The target was the UPF0235 protein DWH78_15465, from Planctomycetota.

Target sequence: MTLSESWASCVKHLRGSVATLSELSAALLQTPDGVVIRVYVQPKARREQIVGMHGDRLKLAVTEPPDKGKATAAVLRLLAASVNIAPSQTETIRGDISRQKDVLLRGLTVPQVAAAILEVLKIAR

Starting minibinder sequence: SSEREREIFRMTMRTARELGITSEEDIEILGMIFYLRFRRENGISIEGRNEFQDNFRRRLEREAAQ

In silico complex, binder last:
Amino acid sequence: MTLSESWASCVKHLRGSVATLSELSAALLQTPDGVVIRVYVQPKARREQIVGMHGDRLKLAVTEPPDKGKATAAVLRLLAASVNIAPSQTETIRGDISRQKDVLLRGLTVPQVAAAILEVLKIAR
Amino acid sequence: SSEREREIFRMTMRTARELGITSEEDIEILGMIFYLRFRRENGISIEGRNEFQDNFRRRLEREAAQ
């Protein structure tokens, strides 16, 4: 019984989010080691969250300042939690000191990452 | 595969048809969404996601071969 209401709610959100699915998929690259996700980082935000698409990147907000790698570490922790992997399975491969970062999420597939992120975005809305 | 995995597959294919989703990658994403939602709503870990995805992909390939 409760599953049919949950599924109907999910379908409704997906119907409104088909363009987001395509945009998110374009920010993801499958590699033998895992998935590379292209992100845009907003430091010093009021709260930590996955915001939505920002151009061809996933926008992330973190509360940490940009200095001394604090914002980067927060980004890695947020992504790891969102896709249910350990922080040690994440690493920045491009954009260490840039708001635009490419992050490797080890041991995952694109469907796993995309689904996890879309579920987080639905809950955040 | 279990009856629950077959139920998720059927619901996924129905939803894909309703939304006009035709690519196999996007259908796999949709299946993973329903899997994650089911596990979260029942307080069950997602530890089995690799096995689920493999089984889902195999079933999807069988359907495409018909």

All structures and binding effects described here came from computation, not measurement.

The first mutant was I29Q/I46V. Ile29, on the binder's second helix, lay against target Leu21, Pro111 and Ala114, while Ile46, in a loop, touched target Asn84. Scored against the target, the mutant showed a large loss in predicted affinity, and the starting design remained the baseline. Val46 still reached Asn84, but Gln29 lost Leu21. A polar amide probably suited this nonpolar patch poorly, though the two substitutions were not separated.

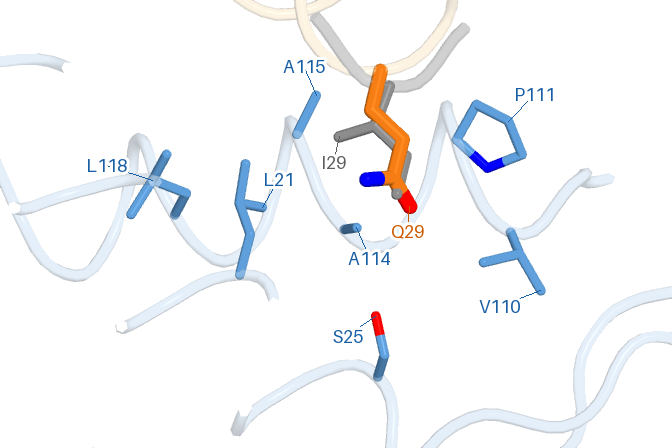
I29Q near target Leu21, Pro111 and Ala114, with the old side chain in gray, the new one in orange and target residues in blue. The close-ups each come from a single predicted structure, whose polar contacts are dashed; the description keeps to bonds found in a majority of the models.

In F34Y/R49Q, the binder gave up Phe34, which rested on target Trp7 and Cys10, and third-helix Arg49, which touched target Gln112 and hydrogen-bonded to the backbone of Val83 and Asn84. The substitutions sharply reduced predicted affinity. The binder docked differently, with Tyr34 finding no lasting partner and Gln49 only grazing target Ile93 and Asp96. Either the added hydroxyl or the loss of arginine's reach could have been responsible.

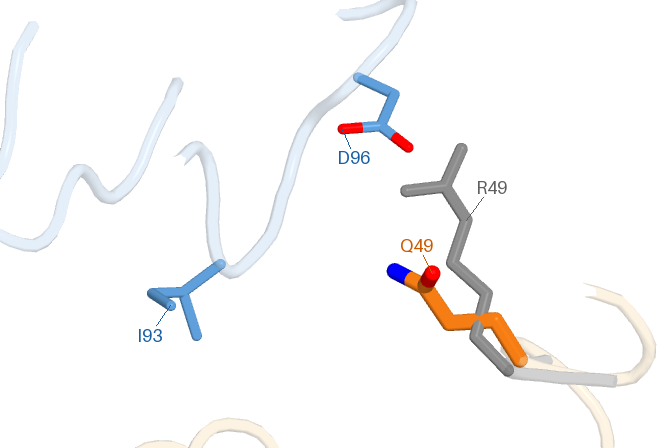
R49Q near target Ile93 and Asp96, with the old binder superimposed on the mutant.

D26F/L36K altered the second helix, where Asp26 touched target Leu21 and Leu36 covered target Ala115 and Ala116. Relative to the baseline, this was predicted to be a much poorer binder. It could not be placed reliably on the target, so contacts offered no explanation. A bulky ring at 26 and a charge facing the alanines were both plausible causes.

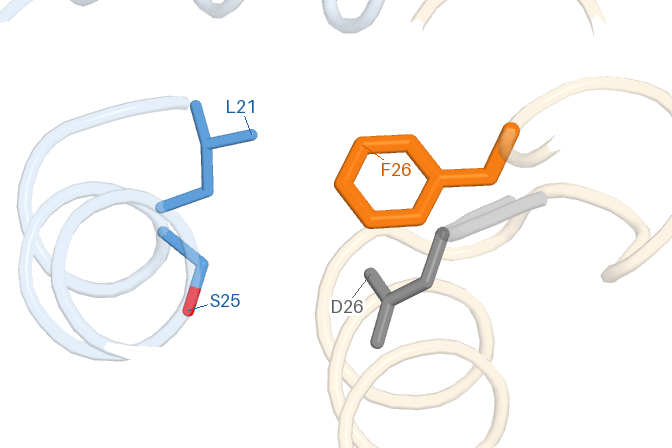
D26F with target Leu21 and Ser25.

Q53H replaced a third-helix glutamine that hydrogen-bonded to target Thr109 and Gln112. The modelled interaction suffered. His53 kept the bond to Thr109 and touched Pro111, but lost the bond to Gln112. The rigid ring apparently could not bridge both partners as the flexible amide had.

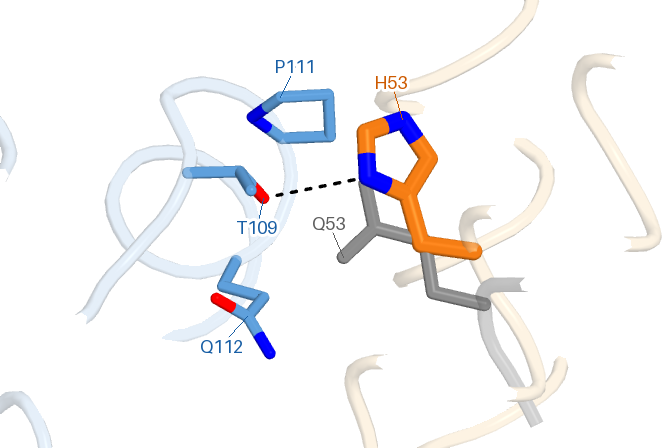
Q53H with target Thr109, Pro111 and Gln112.

D26E/E28Y changed the binder's Asp26, beside target Leu21, and Glu28, against target Pro111. Predicted affinity went down steeply. Both contacts survived, and Glu26 added a hydrogen bond to target Ser22. Farther along the helix, however, binder Leu36 lost target Ala115, and binder Arg37 lost its salt bridge to target Glu119. The larger side chains may have shifted the helix, at a cost that outweighed the new bond.

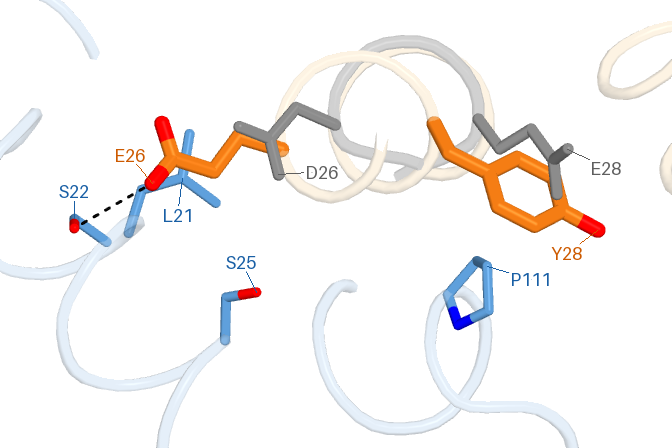
D26E/E28Y with target Leu21, Ser22, Ser25 and Pro111.

Q53W returned to the glutamine that bridged target Thr109 and Gln112. This variant registered a loss in computed affinity. Trp53 made neither hydrogen bond and only brushed target Pro111, from which binder Glu28 and Ile29 also came away. Extra ring surface seemed a poor substitute for a well-placed amide.

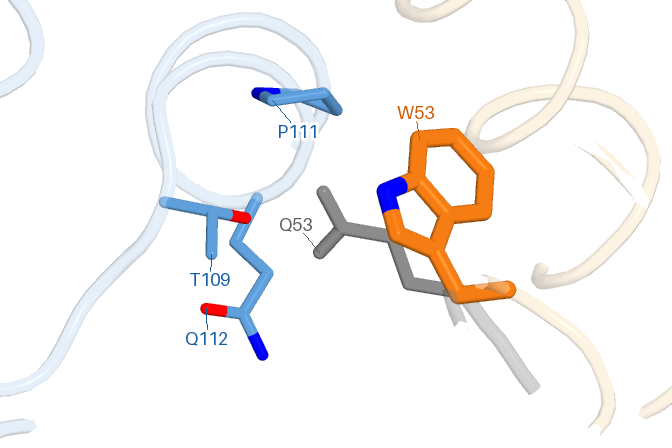
Q53W with target Thr109, Pro111 and Gln112.

I8F/I46L exchanged two binder isoleucines, Ile8 on the first helix against target Trp7 and Ile46 against target Asn84. The substitutions reduced predicted affinity. Phe8 and Leu46 kept the same partners, so the contacts did not account for the decline.

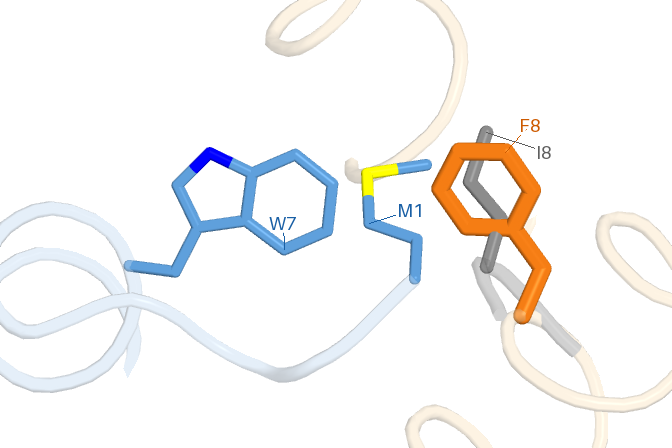
I8F with target Met1 and Trp7.

I29N changed only the isoleucine nestled among target Leu21, Pro111 and Ala114. Compared with the baseline, it made a far poorer binder in the prediction, and no dependable binding arrangement emerged. Together with the earlier mutant carrying Gln29, this suggested that the patch needed a hydrophobic side chain, since an amide there would shed water without finding good hydrogen-bond partners.

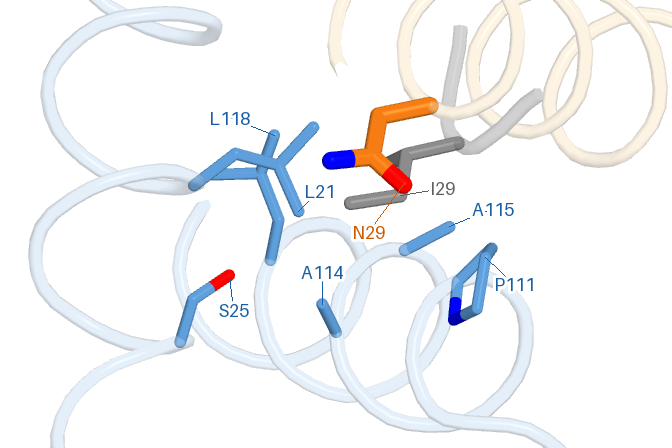
I29N with target Leu21, Pro111, Ala114 and their neighbors.

E25L replaced a glutamate near the start of the second helix that only skimmed target Val110. The modelled interaction benefited, and this mutant became the baseline. Leu25 settled against both Val110 and Pro111 of the target. Trading a carboxylate for hydrocarbon probably extended the nonpolar contact already made by binder Ile29.

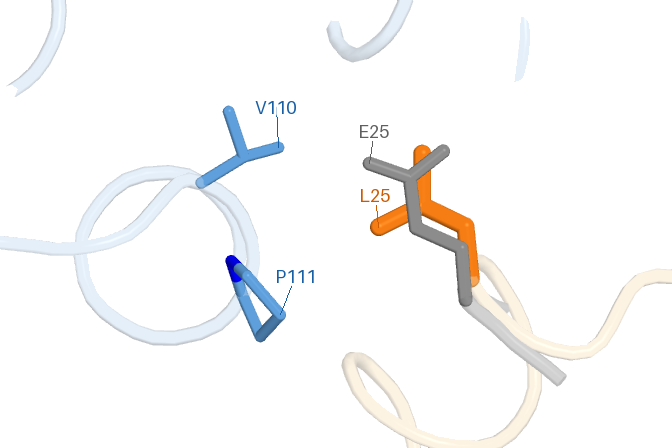
E25L with target Val110 and Pro111.

On that background, R4Q/I46R replaced binder Arg4, which touched target Leu3, and Ile46, next to target Asn84. Predicted affinity stayed roughly flat, and neither substitution was kept. Gln4 and Arg46 made no persistent contact, while binder Arg37 gained hydrogen bonds to the backbone of target Ser6 and Arg125. The lost contacts were presumably minor, or offset by these gains.

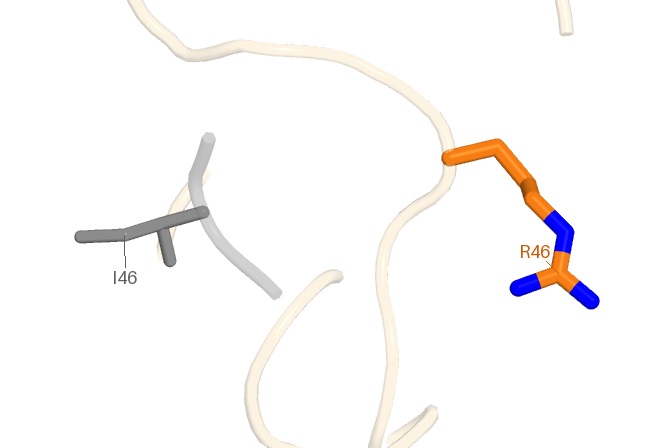
I46R, with the old binder superimposed on the mutant and no target residue near enough to draw.

T15A shortened a first-helix threonine that rested on target Val11. Scored against the target, it showed little change in predicted affinity and was not adopted. Ala15 touched target Trp7 instead, and binder Leu19 took up the contact with Val11. The helix seemed able to resettle around the smaller residue.

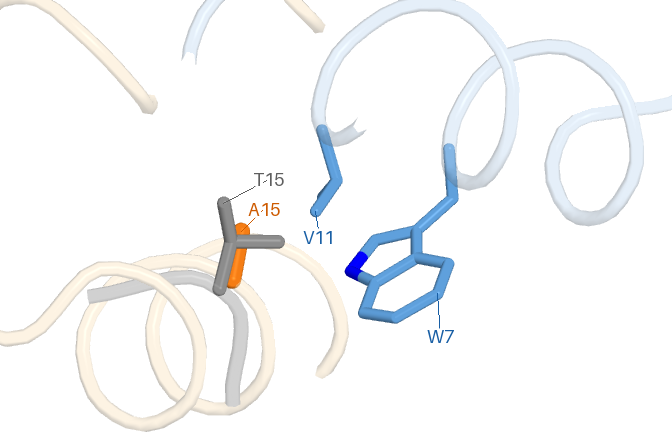
T15A with target Trp7 and Val11.

D26N removed the charge from the binder aspartate beside target Leu21. The substitution was about neutral for predicted affinity, so Asp26 stayed. Asn26 kept the Leu21 contact and hydrogen-bonded to target Ser25. The negative charge therefore appeared dispensable when size and polarity were preserved.

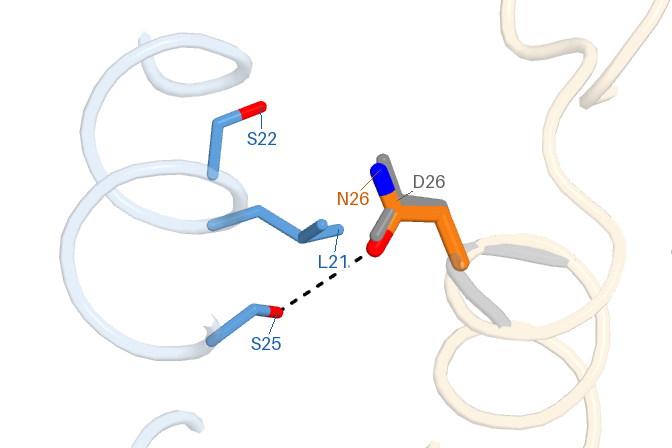
D26N with target Leu21, Ser22 and Ser25.

D26V/Q53M put nonpolar residues in place of Asp26, at target Leu21, and Gln53, which bonded to target Thr109 and Gln112 and touched Pro111. Relative to the baseline, the result was a poorer predicted binder. Val26 hardly reached Leu21, and Met53 retained only Pro111. The missing hydrogen bonds fitted the pattern of His53 and Trp53, although Val26 may have shared the blame.

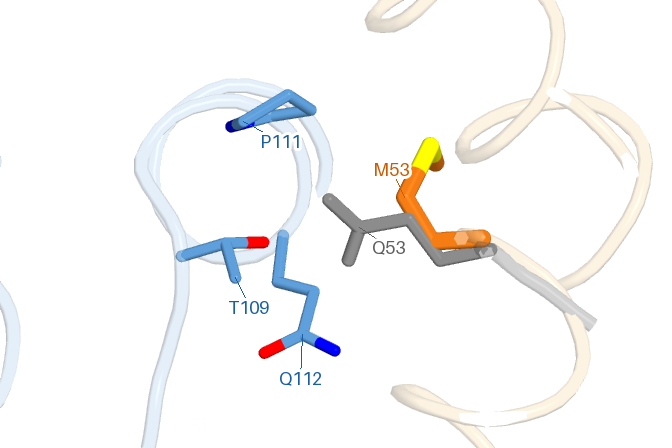
Q53M with target Thr109, Pro111 and Gln112.

R37K replaced a second-helix arginine that, in the baseline, lay against target Ser6, Cys10 and Arg125 and hydrogen-bonded to the backbone of Ala124. The modelled interaction was essentially unaffected, and arginine was retained. Lys37 still touched Ser6 and Cys10, and bonded to the backbone of Arg125 instead. Either long, positively charged side chain could apparently serve here.

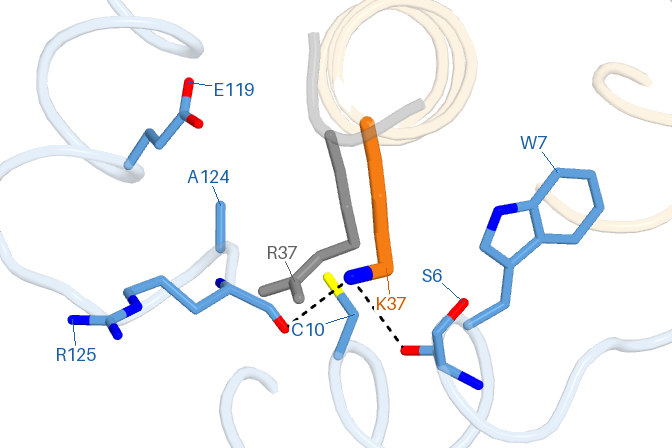
R37K with target Ser6, Cys10, Ala124 and Arg125.

L25S/R40Y replaced binder Leu25, on target Val110 and Pro111, and Arg40, which formed a salt bridge with target Glu119 but sat near the like charge of target Arg125. Predicted affinity went down. Neither Ser25 nor Tyr40 held a stable contact. Losing the nonpolar cover and the salt bridge probably outweighed any relief of repulsion, though their shares were unknown.

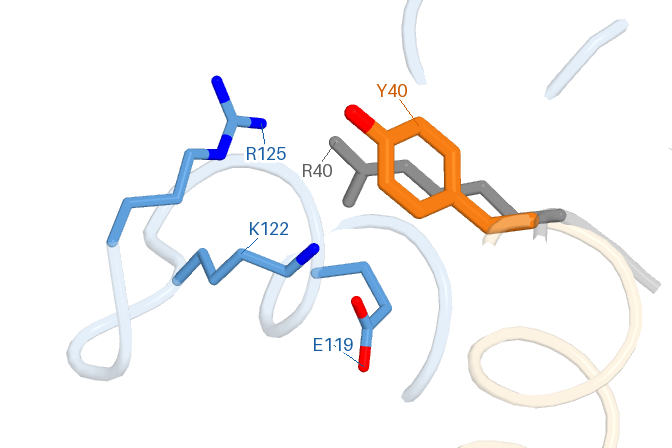
R40Y with target Glu119, Lys122 and Arg125.

R4E/L36V changed binder Arg4, against target Leu3, and Leu36, over target Ala115 and Ala116. The variant scored a gain in predicted affinity and became the baseline. Glu4 had no regular partner and Val36 merely grazed target Glu119, so their own contacts did not explain the gain. Elsewhere, binder Ile21 reached target Val18, Asp26 bonded to target Ser25, and Arg37 bonded to the backbone of target Ser6, while a few other contacts lapsed. The binder may have seated itself better, but neither substitution could be credited alone.

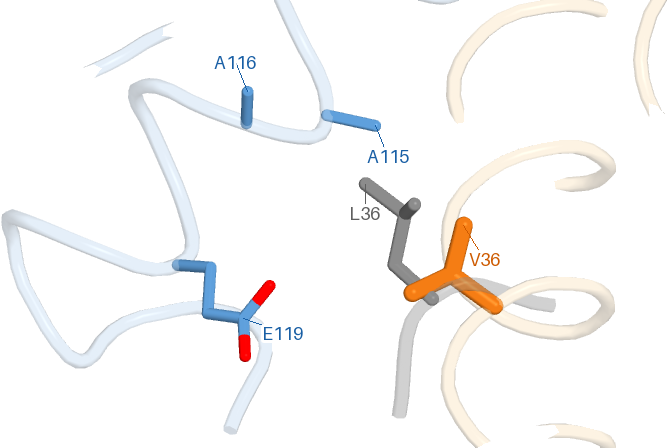
L36V with target Ala115, Ala116 and Glu119.

The best design overall was R4E/E25L/L36V. It was predicted to bind far better than the starting design, and its interface was modelled with confidence.

Final sequence: SSEEEREIFRMTMRTARELGITSELDIEILGMIFYVRFRRENGISIEGRNEFQDNFRRRLEREAAQ

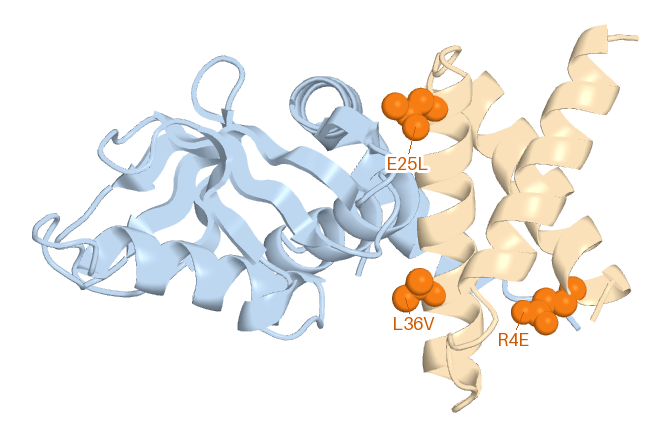
The final complex, with the target in pale blue, the binder in pale orange and side chains that differ from the start as orange spheres.

Above all, the predictions favored hydrophobic side chains on the binder's second helix, with Ile29 among target Leu21, Pro111 and Ala114, and Leu25 on target Val110 and Pro111. Binder Met32 and Ile33 continued that surface over target Ala115, while Phe34 met target Trp7, Cys10 and Leu14. From the first helix, Met11 and Leu19 covered target Trp7 and the Leu14, Arg15 and Val18 region. These supporting residues were not tested individually.

Around that core, the predictions favored polar residues of suitable length: glutamine at binder position 53 to bridge target Thr109 and Gln112, aspartate or asparagine at 26 near target Ser25, and arginine or lysine at 37 near target Ser6 and the C-terminus. The salt bridge from binder Arg40 to target Glu119 looked worth keeping, and position 15 tolerated alanine. Glu4 and Val36 were supported only as a pair.

The clearest things to avoid were a polar amide at binder position 29 and a ring in place of Gln53. Larger residues at 26, lysine at 36, and the F34Y/R49Q and I8F/I46L combinations were also disfavored, though only on the evidence of double mutants.